Tuning a minibinder against Encephalitozoon oxidation resistance protein 1

The starting design is a 76-residue minibinder with two helices and three strands, modelled with both edges of its sheet against oxidation resistance protein 1 from Encephalitozoon. Every structure and binding outcome here is computed, and nothing is measured.

Target: MCAEDRQRCFLDSSLPSLPELRFSMIHNGKEYRNSILSGKVVTGLREALEDRYKYSTTWKLLFSTFEDGFSYRTFLESFEEDGWPFVLACKTREGELLGAFFEDRIRISRAVYGKPSTFLFTTAKNKAVQPEDISTDNELMIFTMSKNKEANIYCCPDFLAFGCSGEKFGLLINKSLLDGETYPIETFGNHPLASKSHFRISYIELWLIQI

Starting binder: MSVEEIYEKLLKKAKEGIKKGPGIIIIHIGDDVKLRVDILPKGGIKIYLEVNLDIPIETIKEMAERLKEELEKELQ

Folding the sequences together gives this model.
Amino acid sequence: MCAEDRQRCFLDSSLPSLPELRFSMIHNGKEYRNSILSGKVVTGLREALEDRYKYSTTWKLLFSTFEDGFSYRTFLESFEEDGWPFVLACKTREGELLGAFFEDRIRISRAVYGKPSTFLFTTAKNKAVQPEDISTDNELMIFTMSKNKEANIYCCPDFLAFGCSGEKFGLLINKSLLDGETYPIETFGNHPLASKSHFRISYIELWLIQI
Amino acid sequence: MSVEEIYEKLLKKAKEGIKKGPGIIIIHIGDDVKLRVDILPKGGIKIYLEVNLDIPIETIKEMAERLKEELEKELQ
């Protein structure tokens, strides 16, 4: 076996890898190095996207609680930027990374909206025993809409939510931008995205995938 | 890391992930091993396995086939 054959893969069918084209995460026209999204998570999310978004060479940071503070109004105004789709990412106080991909510009509305392309994601691990595991292994779970063309986004003056069933939500971010909720929802077929149904948020980032 | 160690770790993690109900699971072991499992509507699984180690391609193919068989059992 020669060294040139080290990278090996098996596919049930041909799956195009990401292009070797340059990819950048940009803020104010410059490479952004402070993202809560790791390279492996970004790559995993990109590989899960439709081709028209998968091969985008640029994601643009529209909002960050680290850069912009905790104003819900400022967060909502960031959706006035031209373009779609979006990745919303949250890092919990426990260090869990979770969020949503969606094609809709978020606005306060009495109606529930959203497209079938919306999905939820998480890197939260099973709580069953990883007390002192310092492993750098990374696991990403993506919960696509499991059935029906249900509307899947609700935004009111008090919170933004993805996946709505009665009083429960697959992902809810409070207007404080410091508290969230996650419950199993049939819309996405998800388990809770965090170790706790009610969780504290350390950081939020909103990214625009530029076409 | 041996072939069997890689297989057992991937299988354990993928089994745990399938129980959570996702449509796609992506698992990394360091920088050298990546497994993607797509859970298809109405059952069935697609496996994408990358191994950047000095391991024969036939062994990697066998590992992927074993993983797929075991994970399909988990869905049933």
């Amino acid at each position: 076996m020669c060294a040139e054959d080290r990278q090996r893969c098996f596919l049930d069918s041909s799956l195009p890898s990401l292009p070797e084209l340059r990819f950048s995460m940009i803020h104010n026209g410059k490479e952004y190095r402070n993202s809560i999204l790791s390279g492996k998570v970004v790559t995993g999310l990109r590989e899960a996207l439709e081709d028209r978004y998968k091969y985008s060479t640029t994601w643009k940071l529209l909002f960050s609680t680290f850069e912009d503070g905790f104003s819900y109004r400022t967060f909502l105004e960031s959706f006035e930027e031209d373009g779609w789709p979006f990745v919303l990412a949250c890092k919990t106080r426990e260090g869990e990374l979770l969020g949503a991909f969606f094609e809709d510009r978020i606005r306060i509305s009495r109606a529930v909206y959203g497209k079938p392309s919306t999905f939820l994601f998480t890197t939260a691990k099973n709580k069953a025993v990883q007390p002192e595991d310092i492993s750098t292994d990374n696991e990403l779970m993506i919960f696509t809409m499991s059935k029906n063309k249900e509307a899947n986004i609700y935004c009111c003056p008090d919170f933004l939510a993805f996946g709505c069933s009665g009083e429960k939500f697959g992902l809810l971010i409070n207007k404080s931008l410091l508290d969230g909720e996650t419950y199993p929802i049939e819309t996405f077929g998800n388990h809770p995205l965090a170790s706790k149904s009610h969780f504290r948020i350390s950081y939020i980032e909103l990214w625009l995938i530029q076409i | 890391m041996s072939v069997e160690e890689i297989y057992e770790k991937l299988l354990k993690k993928a089994k745990e992930g399938i129980k959570k109900g996702p449509g796609i699971i992506i698992i990394h072991i360091g920088d050298d091993v990546k497994l993607r499992v797509d859970i298809l509507p109405k059952g069935g699984i697609k496996i994408y396995l990358e191994v950047n180690l000095d391991i024969p391609i036939e062994t990697i193919k066998e590992m992927a086939e074993r993983l797929k068989e075991e994970l399909e059992k988990e869905l049933q």

The binder's first strand pairs backbone to backbone with target N138, L140 and I142, with its first helix alongside. Its third strand and second helix hold the target loop from R6 to L15, while binder D31 and K34 form salt bridges to a target helix. Each variant adds mutations to the parent, the best binder so far.

Binder I60 rests against target R8, and binder K68 forms a salt bridge with target D12. After I60A+K68E, is the binder predicted to attach better?

Result: No, it is predicted to attach less well. A60 has no steady contact, E68 lies against target L11, and the binder shifts, losing backbone bonds to target F10 and D12. Lost bulk and a carboxylate near an aspartate may both contribute.

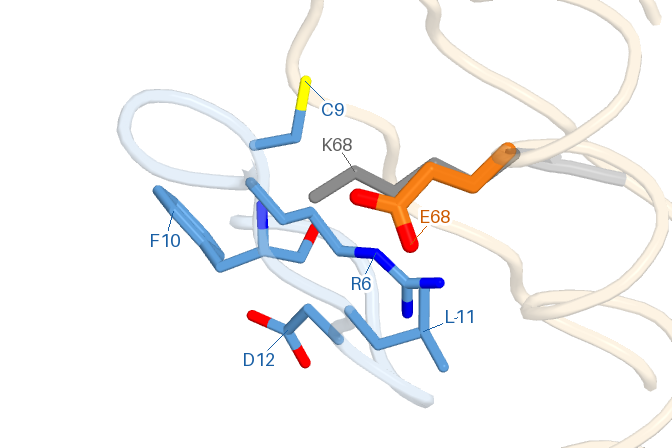
K68E near target L11 and D12, with the old side chain gray, the new one orange and target residues blue. The close-ups each come from a single predicted structure, whose polar contacts are dashed; some don't hold up in repeat predictions, and the text doesn't count them.

Binder K20 touches target N126, M141 and H191, while binder K34 pairs with target E47. If we make K20R+K34E, do we lose predicted affinity?

Result: Yes, predicted affinity falls sharply. The binder can no longer be placed reliably, so there are no contacts to interpret. Repulsion between E34 and target E47 is one plausible cause.

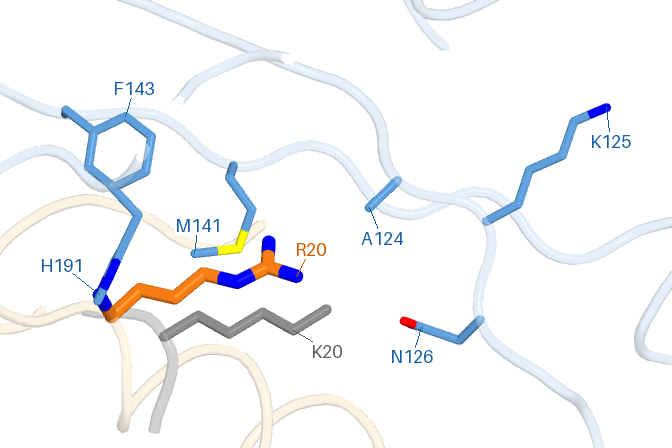
K20R with target N126, M141 and H191.

In the binder's first helix, K13 pairs with target E139 but sits near the positive target K125, and G17 grazes target M141. Would ordering K13R+G17R give us a better predicted binder?

Result: Yes, a better predicted binder, which becomes the parent. Both arginines form salt bridges with target E139, and R17 also leans on target M141 and hydrogen bonds to the backbone of target A124. The pose shifts too. Filling the space beside the former glycine may help.

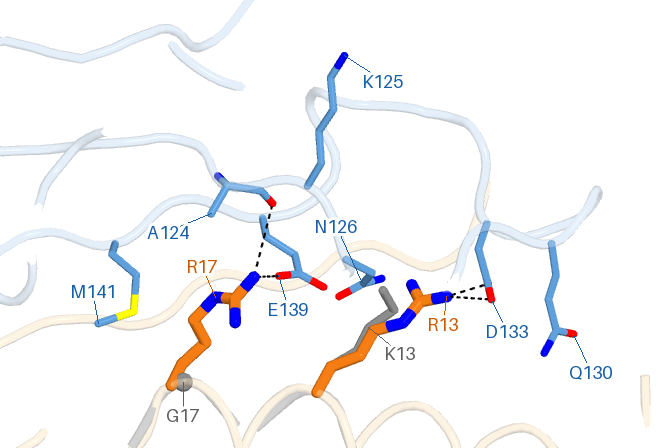
G17R and K13R with target A124, K125, E139 and M141.

Binder E16 brushes target N126, and binder L49 now shares a backbone hydrogen bond with target C9. Could E16A+L49A cost the binder some of its modelled grip?

Result: Yes, the modelled grip loosens greatly. A49 keeps its backbone bond and A16 stays peripheral, but bonds to target L11 and Q7 disappear elsewhere. The leucine may support the part of the binder that holds this loop.

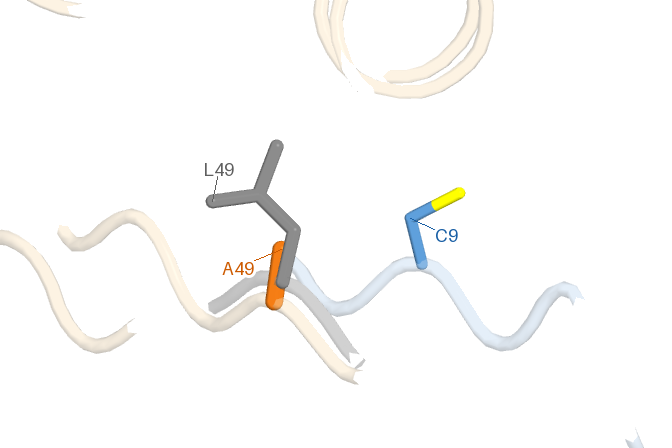
L49A beside target C9.

Binder G23 only skims target I142 and T144, while binder I57 contacts target Q7 and R8. Does the modelled binder attach better after G23S+I57Q?

Result: Yes, it attaches better in the prediction and becomes the parent. S23 pairs with the backbone of target I142 and hydrogen bonds to target T144, while Q57 bonds to the backbone of target R8. A small hydroxyl side chain plausibly secures the end of the strand pairing.

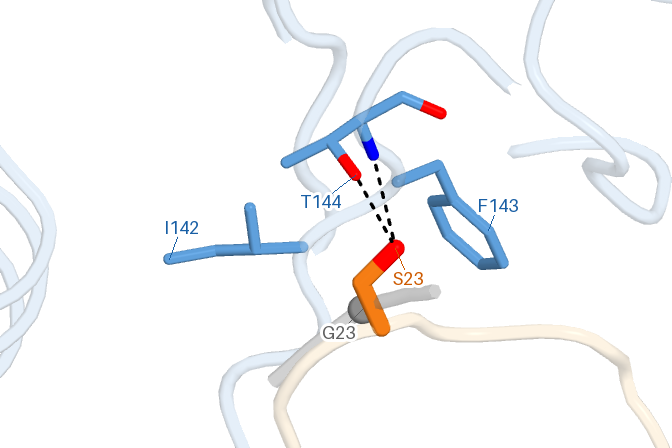
G23S with target I142, F143 and T144.

Binder P22 nestles against target M141 and F143, whereas binder I29 has no lasting target contact. If we make P22F+I29H, does computed affinity drop?

Result: Yes, computed affinity drops steeply. F22 keeps the same partners and H29 hardly reaches the target, but neighbouring binder S23 and I24 lose contacts. Either losing proline's rigid turn or putting a polar residue into the strand could disturb the pairing.

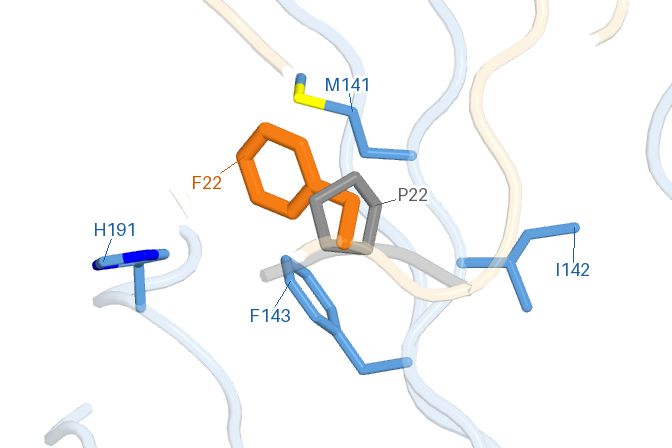
P22F with target M141 and F143.

Binder D31 forms a salt bridge with target K40, and binder Y48 lies against target F10 and L15. Should we expect a better binder from ordering D31R+Y48V?

Result: No, a worse binder is expected. R31 loses the salt bridge, and V48 reaches target L15 but no longer F10. Both the charge match and the aromatic ring's reach probably matter, though their effects are not separated.

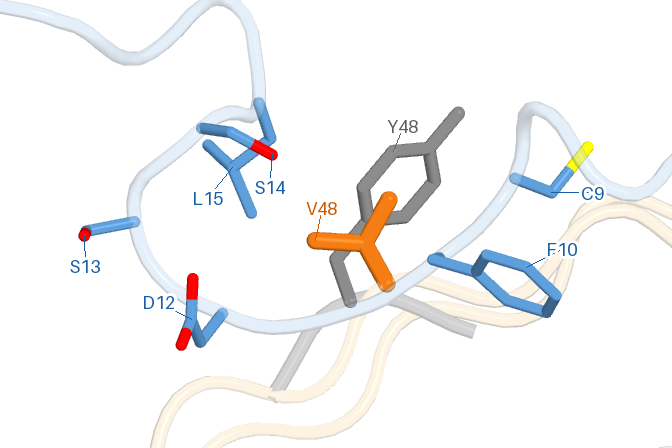
Y48V with target F10 and L15.

Binder K20 leans on target H191, and binder Q57 bonds to the backbone of target R8. Could K20D+Q57G loosen the predicted grip?

Result: No, the predicted grip stays about as before, and the parent is kept. D20 still touches target H191 and hydrogen bonds to target N126, while the G57 backbone bonds to target Q7. Neither old side chain seems essential, perhaps because the new contacts compensate.

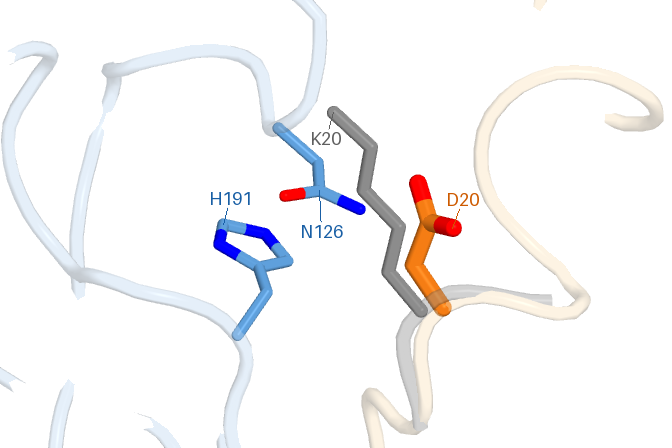
K20D with target N126 and H191.

The parent still has K20 against target H191 and K34 paired with target E47. After K20T+K34I, is attachment predicted to improve?

Result: No, the binder is predicted to attach less well. T20 makes only glancing contacts, and I34 makes no steady ones. Since binder position 20 tolerates aspartate and both variants that remove K34 fare worse, the lost salt bridge is the likelier cause.

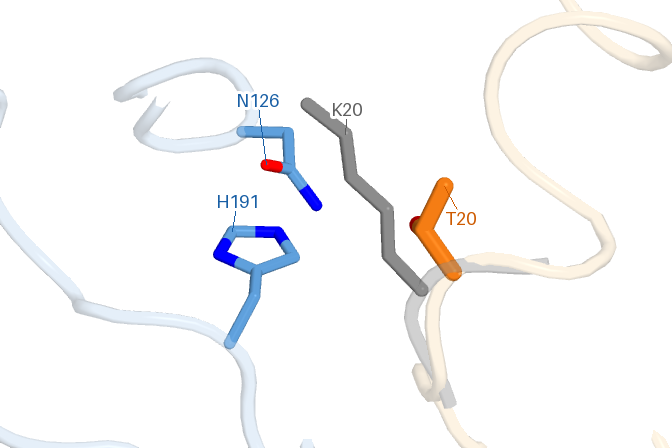
K20T with target N126 and H191.

At opposite ends of the binder's first strand, S23 bonds to target I142 and T144, and H28 contacts target K40 and N138. If we make S23P+H28F, do we lose modelled affinity?

Result: Yes, modelled affinity falls a long way. F28 preserves the backbone bond to target N138, but P23 touches target F143 and loses all the serine's hydrogen bonds. Proline has neither a backbone NH nor a hydroxyl, making it the main suspect.

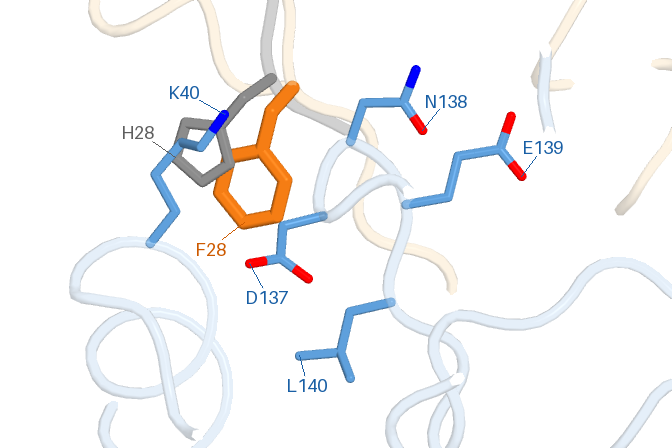
H28F with target K40 and N138.

Binder R17 pairs with target E139 and touches target M141, while binder I47 shares a backbone bond with target L11. Would ordering R17M+I47V give us a better predicted binder?

Result: Yes, it is predicted to be better and becomes the parent. M17 lies against target E139 and M141, binder K20 gains contact with that target methionine, and V47 loses the backbone bond. A flexible nonpolar side chain may suit position 17, since binder R13 already supplies a salt bridge to target E139.

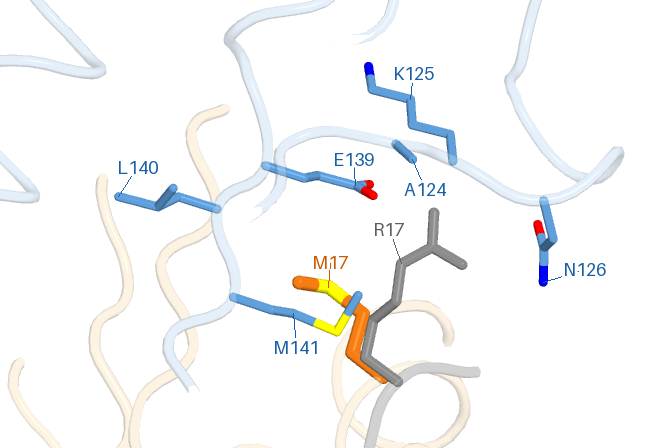
R17M with target E139 and M141.

Binder I26 fits against target G44 and L140, and binder N52 touches target R6. Could I26V+N52L cost some computed grip?

Result: No, the computed grip is about the same, and the parent stays. V26 loses target G44 but keeps its contact and backbone bond with target L140, while L52 has no steady partner. Valine suits strands, and the preserved pairing may be enough.

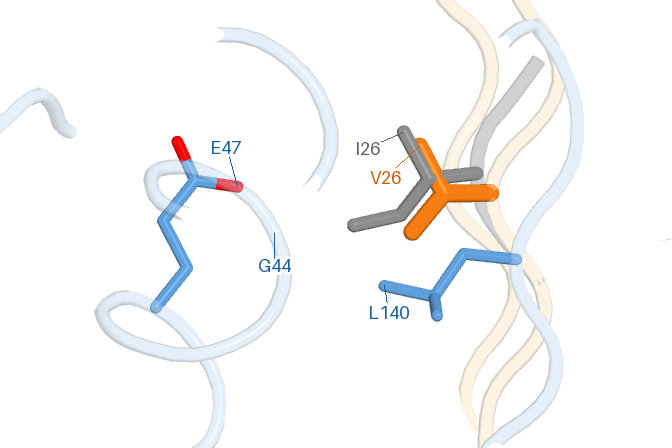
I26V with target G44 and L140.

Binder L49 and I60 both meet target C9, the first through a backbone bond and the second by packing. Does the modelled binder attach better after L49W+I60D?

Result: No, it is predicted to attach far less well. Both contacts vanish, W49 merely grazes target L15, and the pose shifts. A bulky ring and a new charge probably fit poorly where aliphatic side chains supported the target loop.

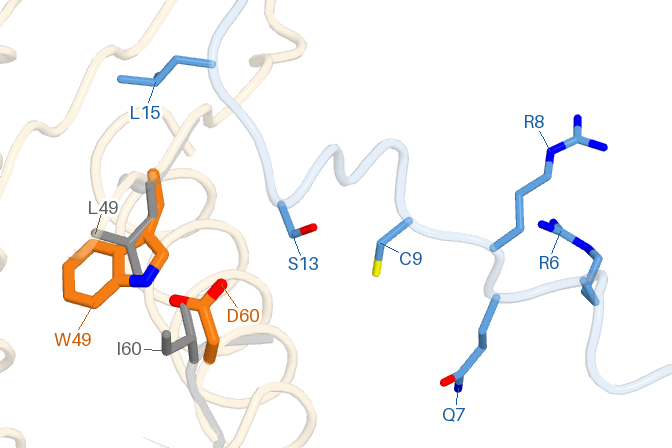
I60D and L49W with target R8, C9 and L15.

Binder H28 sits against target K40 and N138, and binder N52 against target R6. If we make H28W+N52D, do we lose predicted affinity?

Result: No, predicted affinity is roughly kept, and the parent is unchanged. W28 spreads onto target E139 and L140, and D52 forms a salt bridge with target R6. The contacts do not explain why these additions bring no gain.

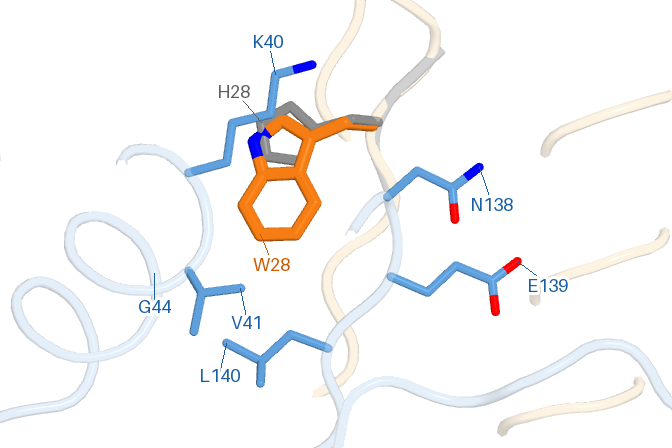
H28W with target K40, N138, E139 and L140.

Binder M17 touches target E139 and M141, and binder H28 touches target K40 and N138. Should we expect a better binder from ordering M17R+H28F?

Result: No, a worse one is expected. R17 regains its salt bridge and F28 keeps the histidine's partners, but binder K20 loses target M141. This fits a preference for methionine at position 17, although that mutation is never tested alone.

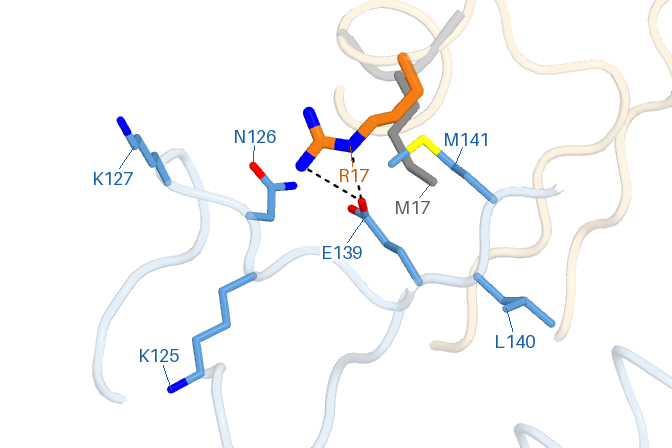
M17R with target E139 and M141.

The best design overall carries K13R+G17M+G23S+I47V+I57Q. It is predicted to bind far better than the start, with a confidently modelled interface.

Final binder: MSVEEIYEKLLKRAKEMIKKGPSIIIIHIGDDVKLRVDILPKGGIKVYLEVNLDIPQETIKEMAERLKEELEKELQ

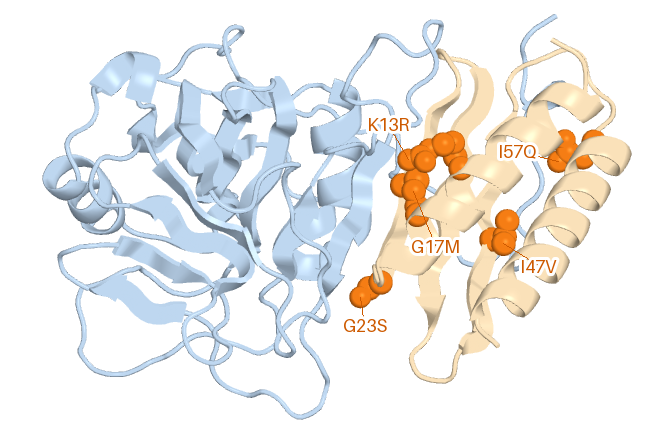
The final complex, with the target pale blue, the binder pale orange and side chains that differ from the start as orange spheres.

The predictions favor a binder strand that pairs with target N138, L140 and I142. Along it, they favor serine at binder position 23, isoleucine or valine at 26, and histidine or tryptophan at 28, with P22 and I24 retained. Nearby, they favor binder R13 for target E139 and binder M17 against target M141. The target helix calls for matched charges, with binder D31 facing target K40 and binder K34 facing target E47. The target loop is best held with aromatic Y48 and aliphatic L49 and I60 in the binder, while positions 52 and 57 appear more forgiving.

Because the mutations come in pairs, each preference is an inference. With that caution, the predictions argue against proline within the pairing strand, reversed charges at binder 31 or 34, and large changes of size or polarity at 48, 49 and 60.